Side chains at the interface of a minibinder and a putative aldolase

The surface covered by this 71-residue minibinder is a patch of helices and neighboring loops, with hydrophobic side chains lying among charged ones. It belongs to the putative 4-hydroxy-4-methyl-2-oxoglutarate aldolase of Laribacter hongkongensis.

Target sequence: MDFLTADLCDEFSDRLQILAPGYASFGGHARFAGRIATLKVFEDNSRVREMLSEPGEGRVLVVDGGGSRRCALVGDQLGALAVRNGWAGIVVYGCIRDSVALGLLPLGVRALATHPLKSVKNGVGERELAVTFDGATFRPGDWLYADEDGVITSPDPLL

Starting binder: MKTSRELFEEVKEQFRRGEITRAEAKAAMREIAADILGDRYSPAEYRKLERRAMRILAFVALGEPLEGDDD

Here is the predicted structure of the unmutated complex.
């Protein structure tokens, strides 16, 4: 799909929310879009693997990791799993690792930073809640659009 | 002009259709990864990165399994 987030903001400003700057692009796709699925986790990526193992159906997984900068929630194997299962992208309020390998994948990845330490796997986390961080609320089933200029979300498709 | 990501998708589809062998697909994927990674790494660094990259690319494109429960 052709879009520029700046154009969408110009056309639909009262119908969308904009993620604040500070989310670097790490995947091979700087431009991606899809319906939102959500997770709320803290330094435990068990549910991230669980969600990415399900059929993605072109969705974007939005992970509220509490903004933790103490470990990574996504590495190259979870990115590869996302691609194989048909996810369009992952947006992480937190950190990722294996950034070189993630950059080879046909997948959108946005995150605060890299971190070399993996997270724990204790089976903790909540799926399908609305999650709010950095100026935007991401709701399951809403739409996400990302490109080189930013990340936006809307309750309705903008294309 | 095709992006490197578009080239990966072509390799995946050619392999799925039986138009190239697994060895040919891996050779093509190595060339595409080398184009993306460029000269930014020493030979020793590149070997480690390529080994890791090829594992996930073969999983995605060629259906090879991943080992362990790494991230």

All structures here are computed, and each mutation's effect is inferred from how a model rates the interface, with nothing measured. Every candidate is made from the parent sequence, meaning the best design so far.

Problem: Arg5, in the binder's first helix, rests against the target's His29. What does shortening it with R5A do?

Solution: Predicted binding is about the same, and the parent sequence stays. Ala5 touches the target's Gly28 and Pro106 instead, while the binder's third helix loses some packing. The gains and losses may cancel.

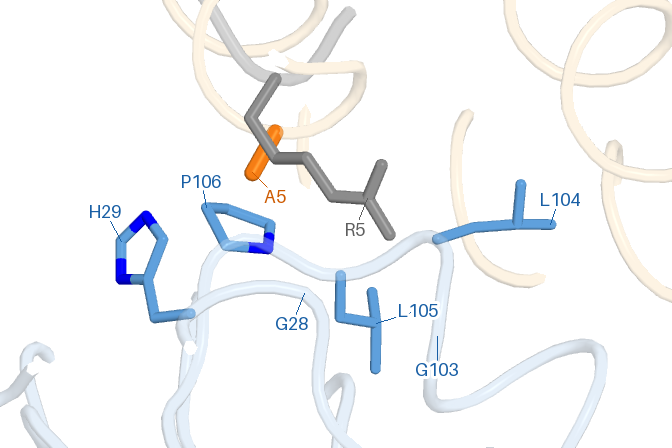
R5A, with the old side chain in gray, the new one in orange, and target residues including Gly28, His29 and Pro106 in blue. Throughout, dashed lines are the polar contacts of just the one model drawn; a bond that most other predictions lack is treated as absent in the text.

Problem: Ile36, in the binder's second helix, packs against the target's Leu104. How does I36H fare?

Solution: It is predicted to improve binding greatly and becomes the parent sequence. His36 keeps the contact with target Leu104, adds Gly103 and hydrogen bonds to the backbone of Val100. A ring that can both pack and bond probably suits this exposed backbone better than a bulky hydrocarbon does.

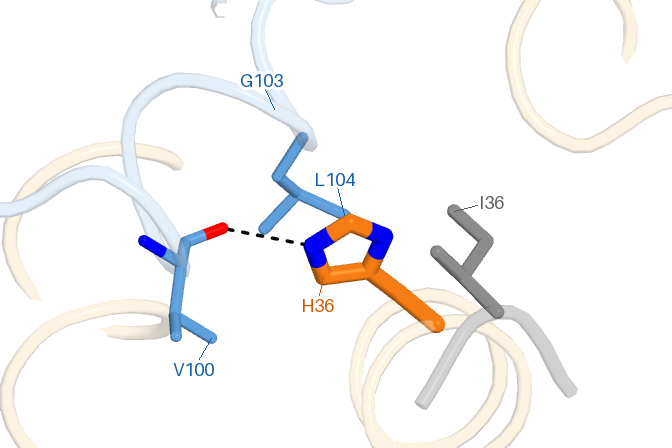
I36H beside the target's Val100, Gly103 and Leu104.

Problem: The binder's Arg5 now both touches and hydrogen bonds to the target's His29. Does R5K matter?

Solution: The calculation finds little difference, so arginine stays. Lys5 makes the same contacts, suggesting that either long, positive side chain can fill this role.

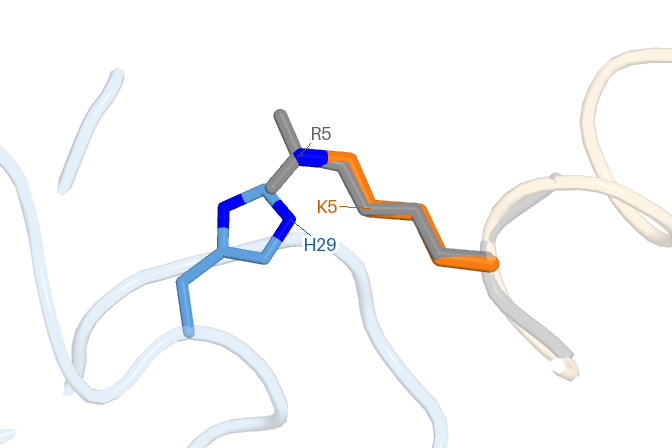
R5K beside the target's His29.

Problem: In the binder's tail, Gly63 grazes the target's Arg84, while Asp70 makes a backbone hydrogen bond to target Arg49 and a salt bridge to Arg97. What follows from G63W with D70L?

Solution: The pair is predicted to be tolerated, without a gain, and is not kept. Trp63 lies against target Arg84. Leu70 packs against target Arg49 and Gln77, and its backbone bonds to Lys121. The added packing may offset the lost polar contacts, which include some made by the binder's Asp71.

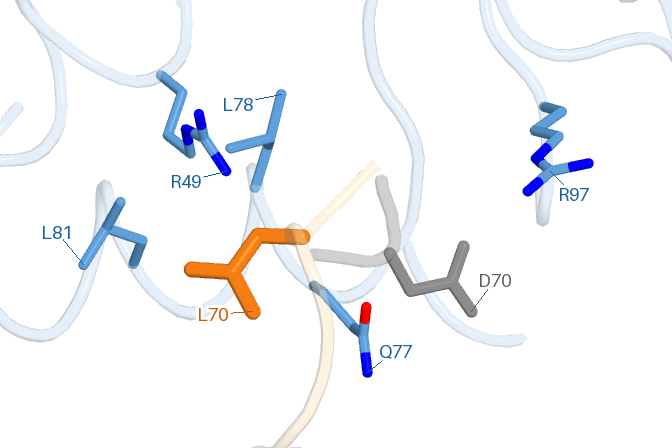
D70L among target residues including Arg49, Gln77 and Arg97.

Problem: Arg16, in the binder's first helix, has no lasting contact with the target. What is the effect of R16Q?

Solution: The candidate comes out level, leaving the parent sequence in place. Gln16 does not engage the target either, which probably explains the indifference.

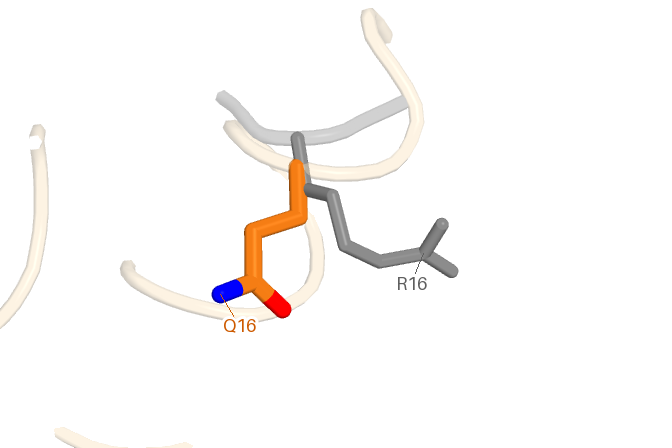
R16Q, with no target residue near enough to be drawn.

Problem: The binder's Lys12, in the first helix, makes no consistent contact, while its Lys-to-Arg counterpart in the third helix, Arg52, forms salt bridges with the target's Asp76 and Asp98. What happens with K12R and R52K together?

Solution: This candidate comes out slightly ahead in the prediction, and both mutations are carried forward. Arg12 hydrogen bonds to the backbone of target Val83, and Lys52 keeps both salt bridges. The binder's Arg5 also gains contacts with target Gly28 and Pro106. The added contacts may help, but neither mutation can be credited alone.

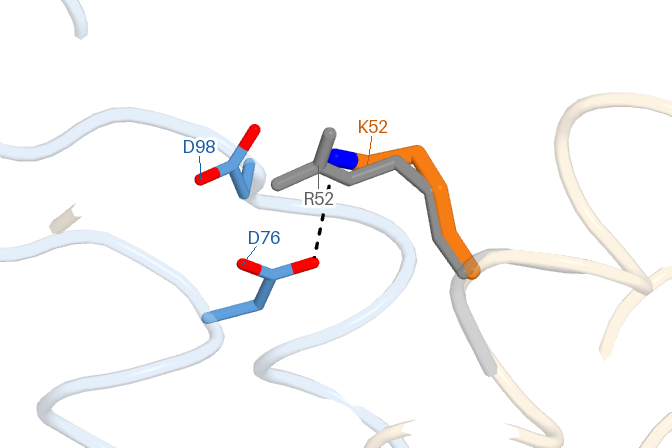
R52K with the target's Asp76 and Asp98.

Problem: The binder's His36 bonds to target Val100 and touches Gly103 and Leu104. Its Ile56, in the third helix, sits against target Asp76, Ala80, Ala101 and Leu105. How do H36A and I56V fare together?

Solution: They are predicted to impair binding severely and are dropped. Ala36 loses the hydrogen bond and hardly reaches target Leu104. Val56 touches target Asp76, Gln77 and Ala80 but gives up Ala101 and Leu105. Loosening two holds on the same stretch of target is a plausible cause.

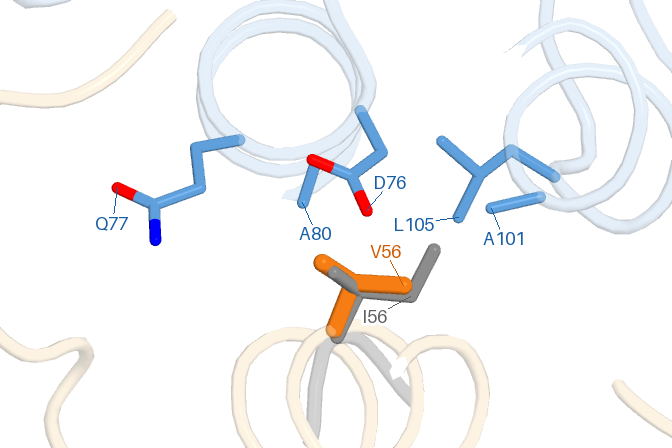
I56V with the target's Asp76, Gln77, Ala80, Ala101 and Leu105.

Problem: In the binder's first helix, Arg5 contacts target Gly28, His29 and Pro106, and Glu9 touches that same proline. The tail's Glu67 brushes target Gln77. What do R5A, E9Q and E67G do?

Solution: The trio is favored by the calculation and becomes the parent sequence. Ala5 packs against target Gly28 and Pro106, Gln9 stays on the proline, and Gly67 has no stable contact. These contacts do not explain the gain, and R5A alone is neutral in the starting binder.

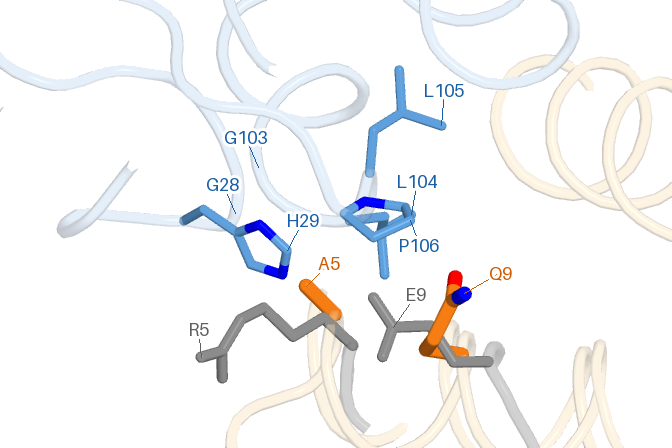
R5A and E9Q near target residues including Gly28, His29 and Pro106.

Problem: The binder's Ala5 touches target Gly28 and Pro106, its Arg12 bonds to target Val83, and its Asp70 engages target Arg49 and Arg97. What comes of A5I, R12V and D70H?

Solution: The candidate is inferior by the score and is set aside. Ile5 adds packing against target Leu104 and Leu105, but Val12 loses touch with the target, and His70 only lies against target Gln77. The lost polar contacts may together outweigh the new packing.

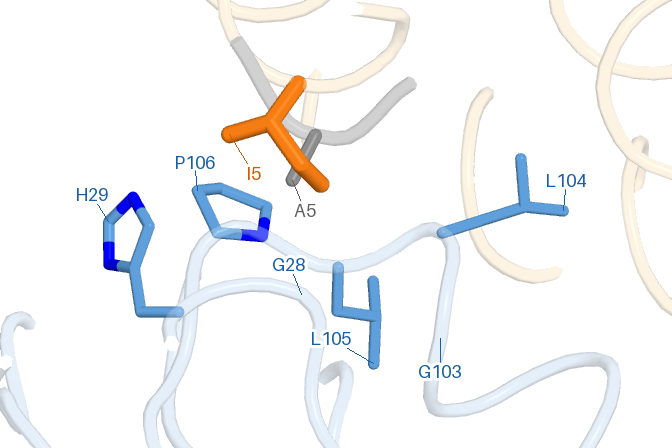
A5I near target residues including Gly28, Leu104, Leu105 and Pro106.

Problem: The binder's His36 bonds to the backbone of target Val100 and rests on Gly103 and Leu104. What does H36L do by itself?

Solution: Leucine is disfavored by the calculation, so histidine stays. Leu36 contacts only target Leu104, as isoleucine does in the starting binder, and the binder's Arg12 loses its hydrogen bond. New contacts appear elsewhere, yet a large side chain with no polar group again seems a poorer match here.

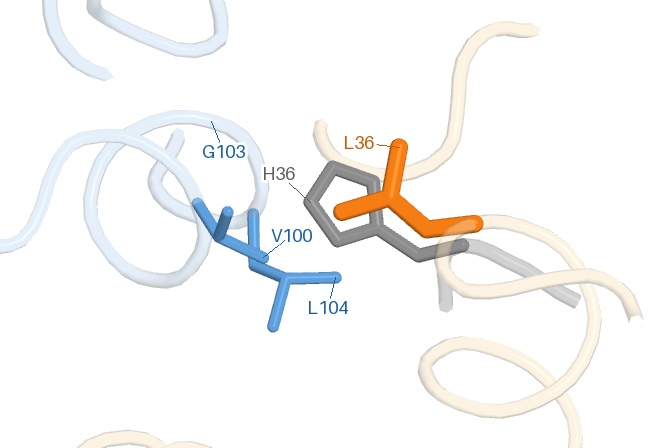
H36L beside the target's Val100, Gly103 and Leu104.

Problem: The binder's Ala33 just reaches target Leu104, one helical turn from His36 and its bond to target Val100. What about A33V with H36A?

Solution: Predicted binding hardly changes, and the parent sequence is retained. Both new residues only graze target Leu104, and the hydrogen bonds from binder positions 12 and 36 disappear. A new salt bridge from the binder's Asp71 to target Arg97 may compensate. Histidine thus appears dispensable in this setting, which casts suspicion on I56V in the earlier pair with H36A.

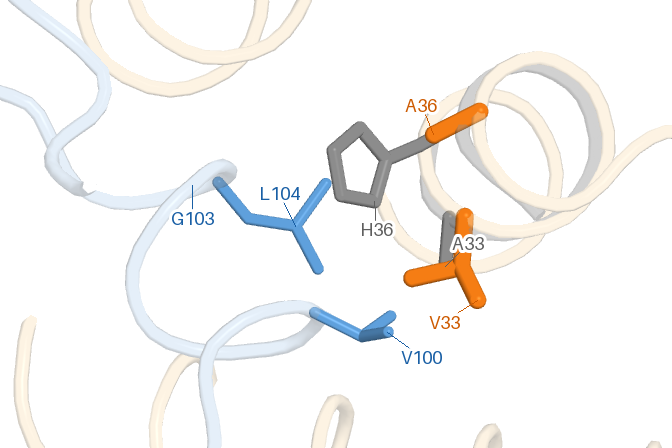
H36A and A33V with the target's Val100, Gly103 and Leu104.

Problem: The binder's Ala5 meets target Gly28 and Pro106, and its Phe59, in the third helix, covers target Ala80, Leu81 and Arg84. How does A5Q with F59W compare?

Solution: It comes out behind in the prediction and is not kept. Gln5 adds contacts, including hydrogen bonds to the backbone of target Gly103 and Leu104. Trp59 keeps its neighbors and adds a backbone bond to target Arg84. The binder's Arg12 loses its bond, but that also happens in a neutral candidate, so the contacts leave the decline unexplained.

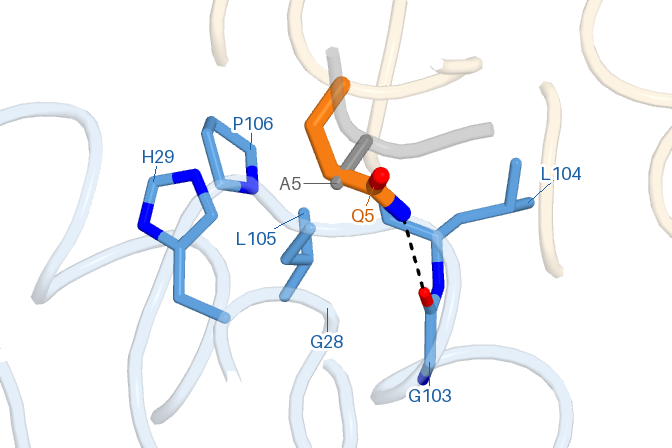
A5Q near target residues including Gly28, Gly103 and Leu104.

Problem: Tyr41, in a binder loop, skims target Val100, and the binder's Lys52 pairs with target Asp76 and Asp98. What is the result of Y41I and K52R?

Solution: The combination is predicted to be very damaging and is discarded. Ile41 makes no lasting contact, Arg52 keeps both salt bridges, and the binder's Ala5 leaves target Pro106. Since earlier parent sequences carry Arg52, losing the tyrosine may be the larger factor, perhaps through the binder's own shape, but no candidate isolates it.

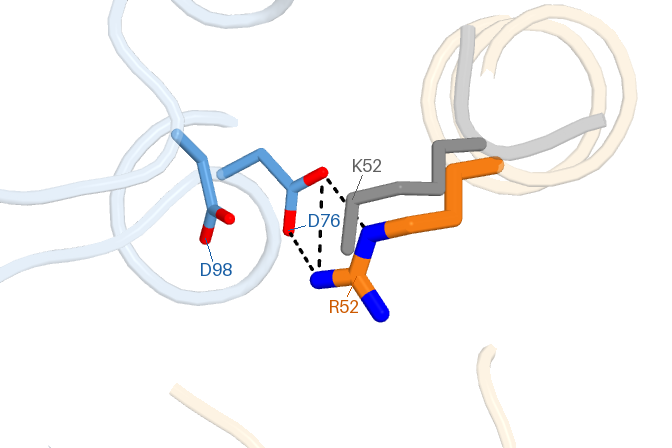
K52R with the target's Asp76 and Asp98.

Problem: Gly68, in the binder's tail, lightly touches target Gln77. What does adding a charge with G68D do?

Solution: The prediction is essentially unchanged, and glycine stays. Asp68 finds no steady partner. The binder's Asp69 takes over the backbone bond to target Arg49 and engages Gln77, while its Asp70 loses the salt bridge to target Arg97. The tail seems able to trade one arrangement for another.

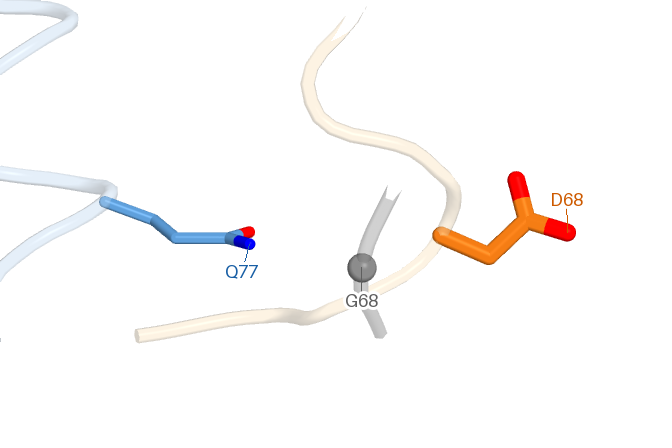
G68D near the target's Gln77.

Problem: The binder's Ile56 nestles among target Asp76, Ala80, Ala101 and Leu105, and the tail's Leu66 leans on target Gln77. How do I56R and L66S fare?

Solution: Together they are predicted to impair binding, and neither is kept. Arg56 gains a salt bridge to target Asp76 but loses Ala101 and Leu105, just as valine does. Ser66 hydrogen bonds to target Gln77. The lost hydrophobic packing may be the cost, although the binder's Asp69 also nears the like charge of target Asp76, and its Asp70 loses a salt bridge.

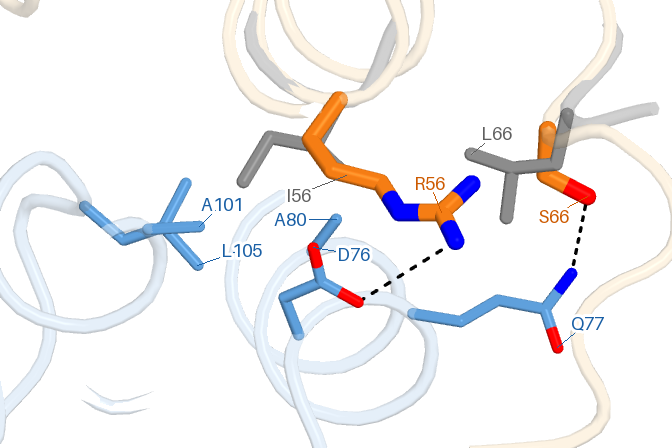
I56R and L66S with target residues including Asp76, Gln77, Ala101 and Leu105.

Problem: The binder's Ala33 grazes target Leu104, and its Phe59 lies across target Ala80, Leu81 and Arg84. What happens when A33I and F59W enlarge both?

Solution: The pair is predicted to be tolerated but brings no advantage, so the parent sequence stands. Ile33 still scarcely reaches the target, and Trp59 covers the same residues as phenylalanine. The binder's Lys52 and Val60 gain packing while its Arg12 and Ile56 lose contacts, perhaps an even trade. Tolerance of tryptophan here points tentatively to A5Q as the liability in the earlier pair.

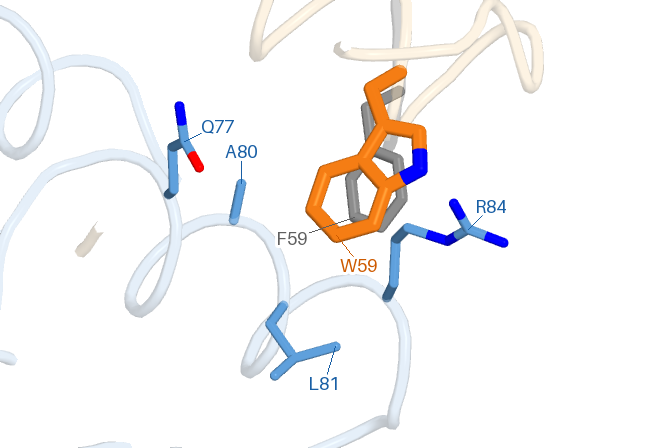
F59W with the target's Gln77, Ala80, Leu81 and Arg84.

The best candidate overall carries R5A, E9Q, K12R, I36H, R52K and E67G. It is far superior to the starting binder by the score, and its interface is predicted with confidence.

Final binder: MKTSAELFQEVREQFRRGEITRAEAKAAMREIAADHLGDRYSPAEYRKLERKAMRILAFVALGEPLGGDDD

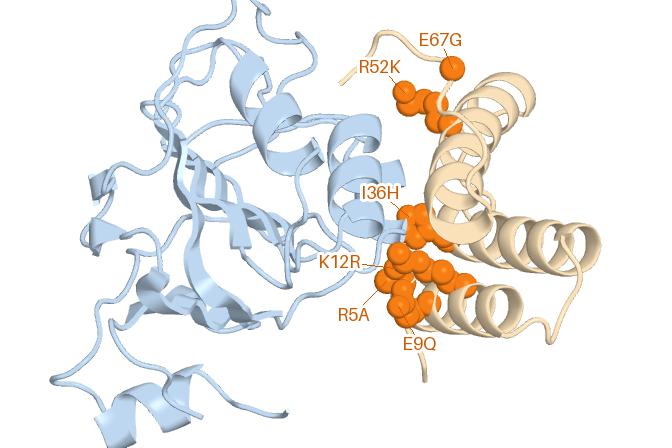
The final complex, with the target in pale blue, the binder in pale orange and side chains that differ from the start as orange spheres.

The clearest preference in the predictions is for histidine at binder position 36, where it packs against target Gly103 and Leu104 and bonds to the backbone of Val100. Isoleucine and leucine do worse, though alanine is tolerated alongside A33V. In the third helix, the favored design places Ile56 against target Ala101 and Leu105, an aromatic ring at 59 over target Ala80, Leu81 and Arg84, and Val60 against target Ala80 and Val83. A positive residue at binder position 52, lysine in the best candidate, meets target Asp76 and Asp98.

Around that core, the predictions favor a combination with small Ala5 by target Pro106 and Arg12 reaching the backbone of target Val83. The binder's tail accepts some variation and ends in Asp71, which bonds to target Asn45 and the backbone of Gly75, Gln77 and Leu78, and pairs with Lys121. On the evidence of combined mutations, the calculations argue against valine or arginine at binder position 56, isoleucine or glutamine at 5, and isoleucine in place of Tyr41, even when the candidate gains contacts.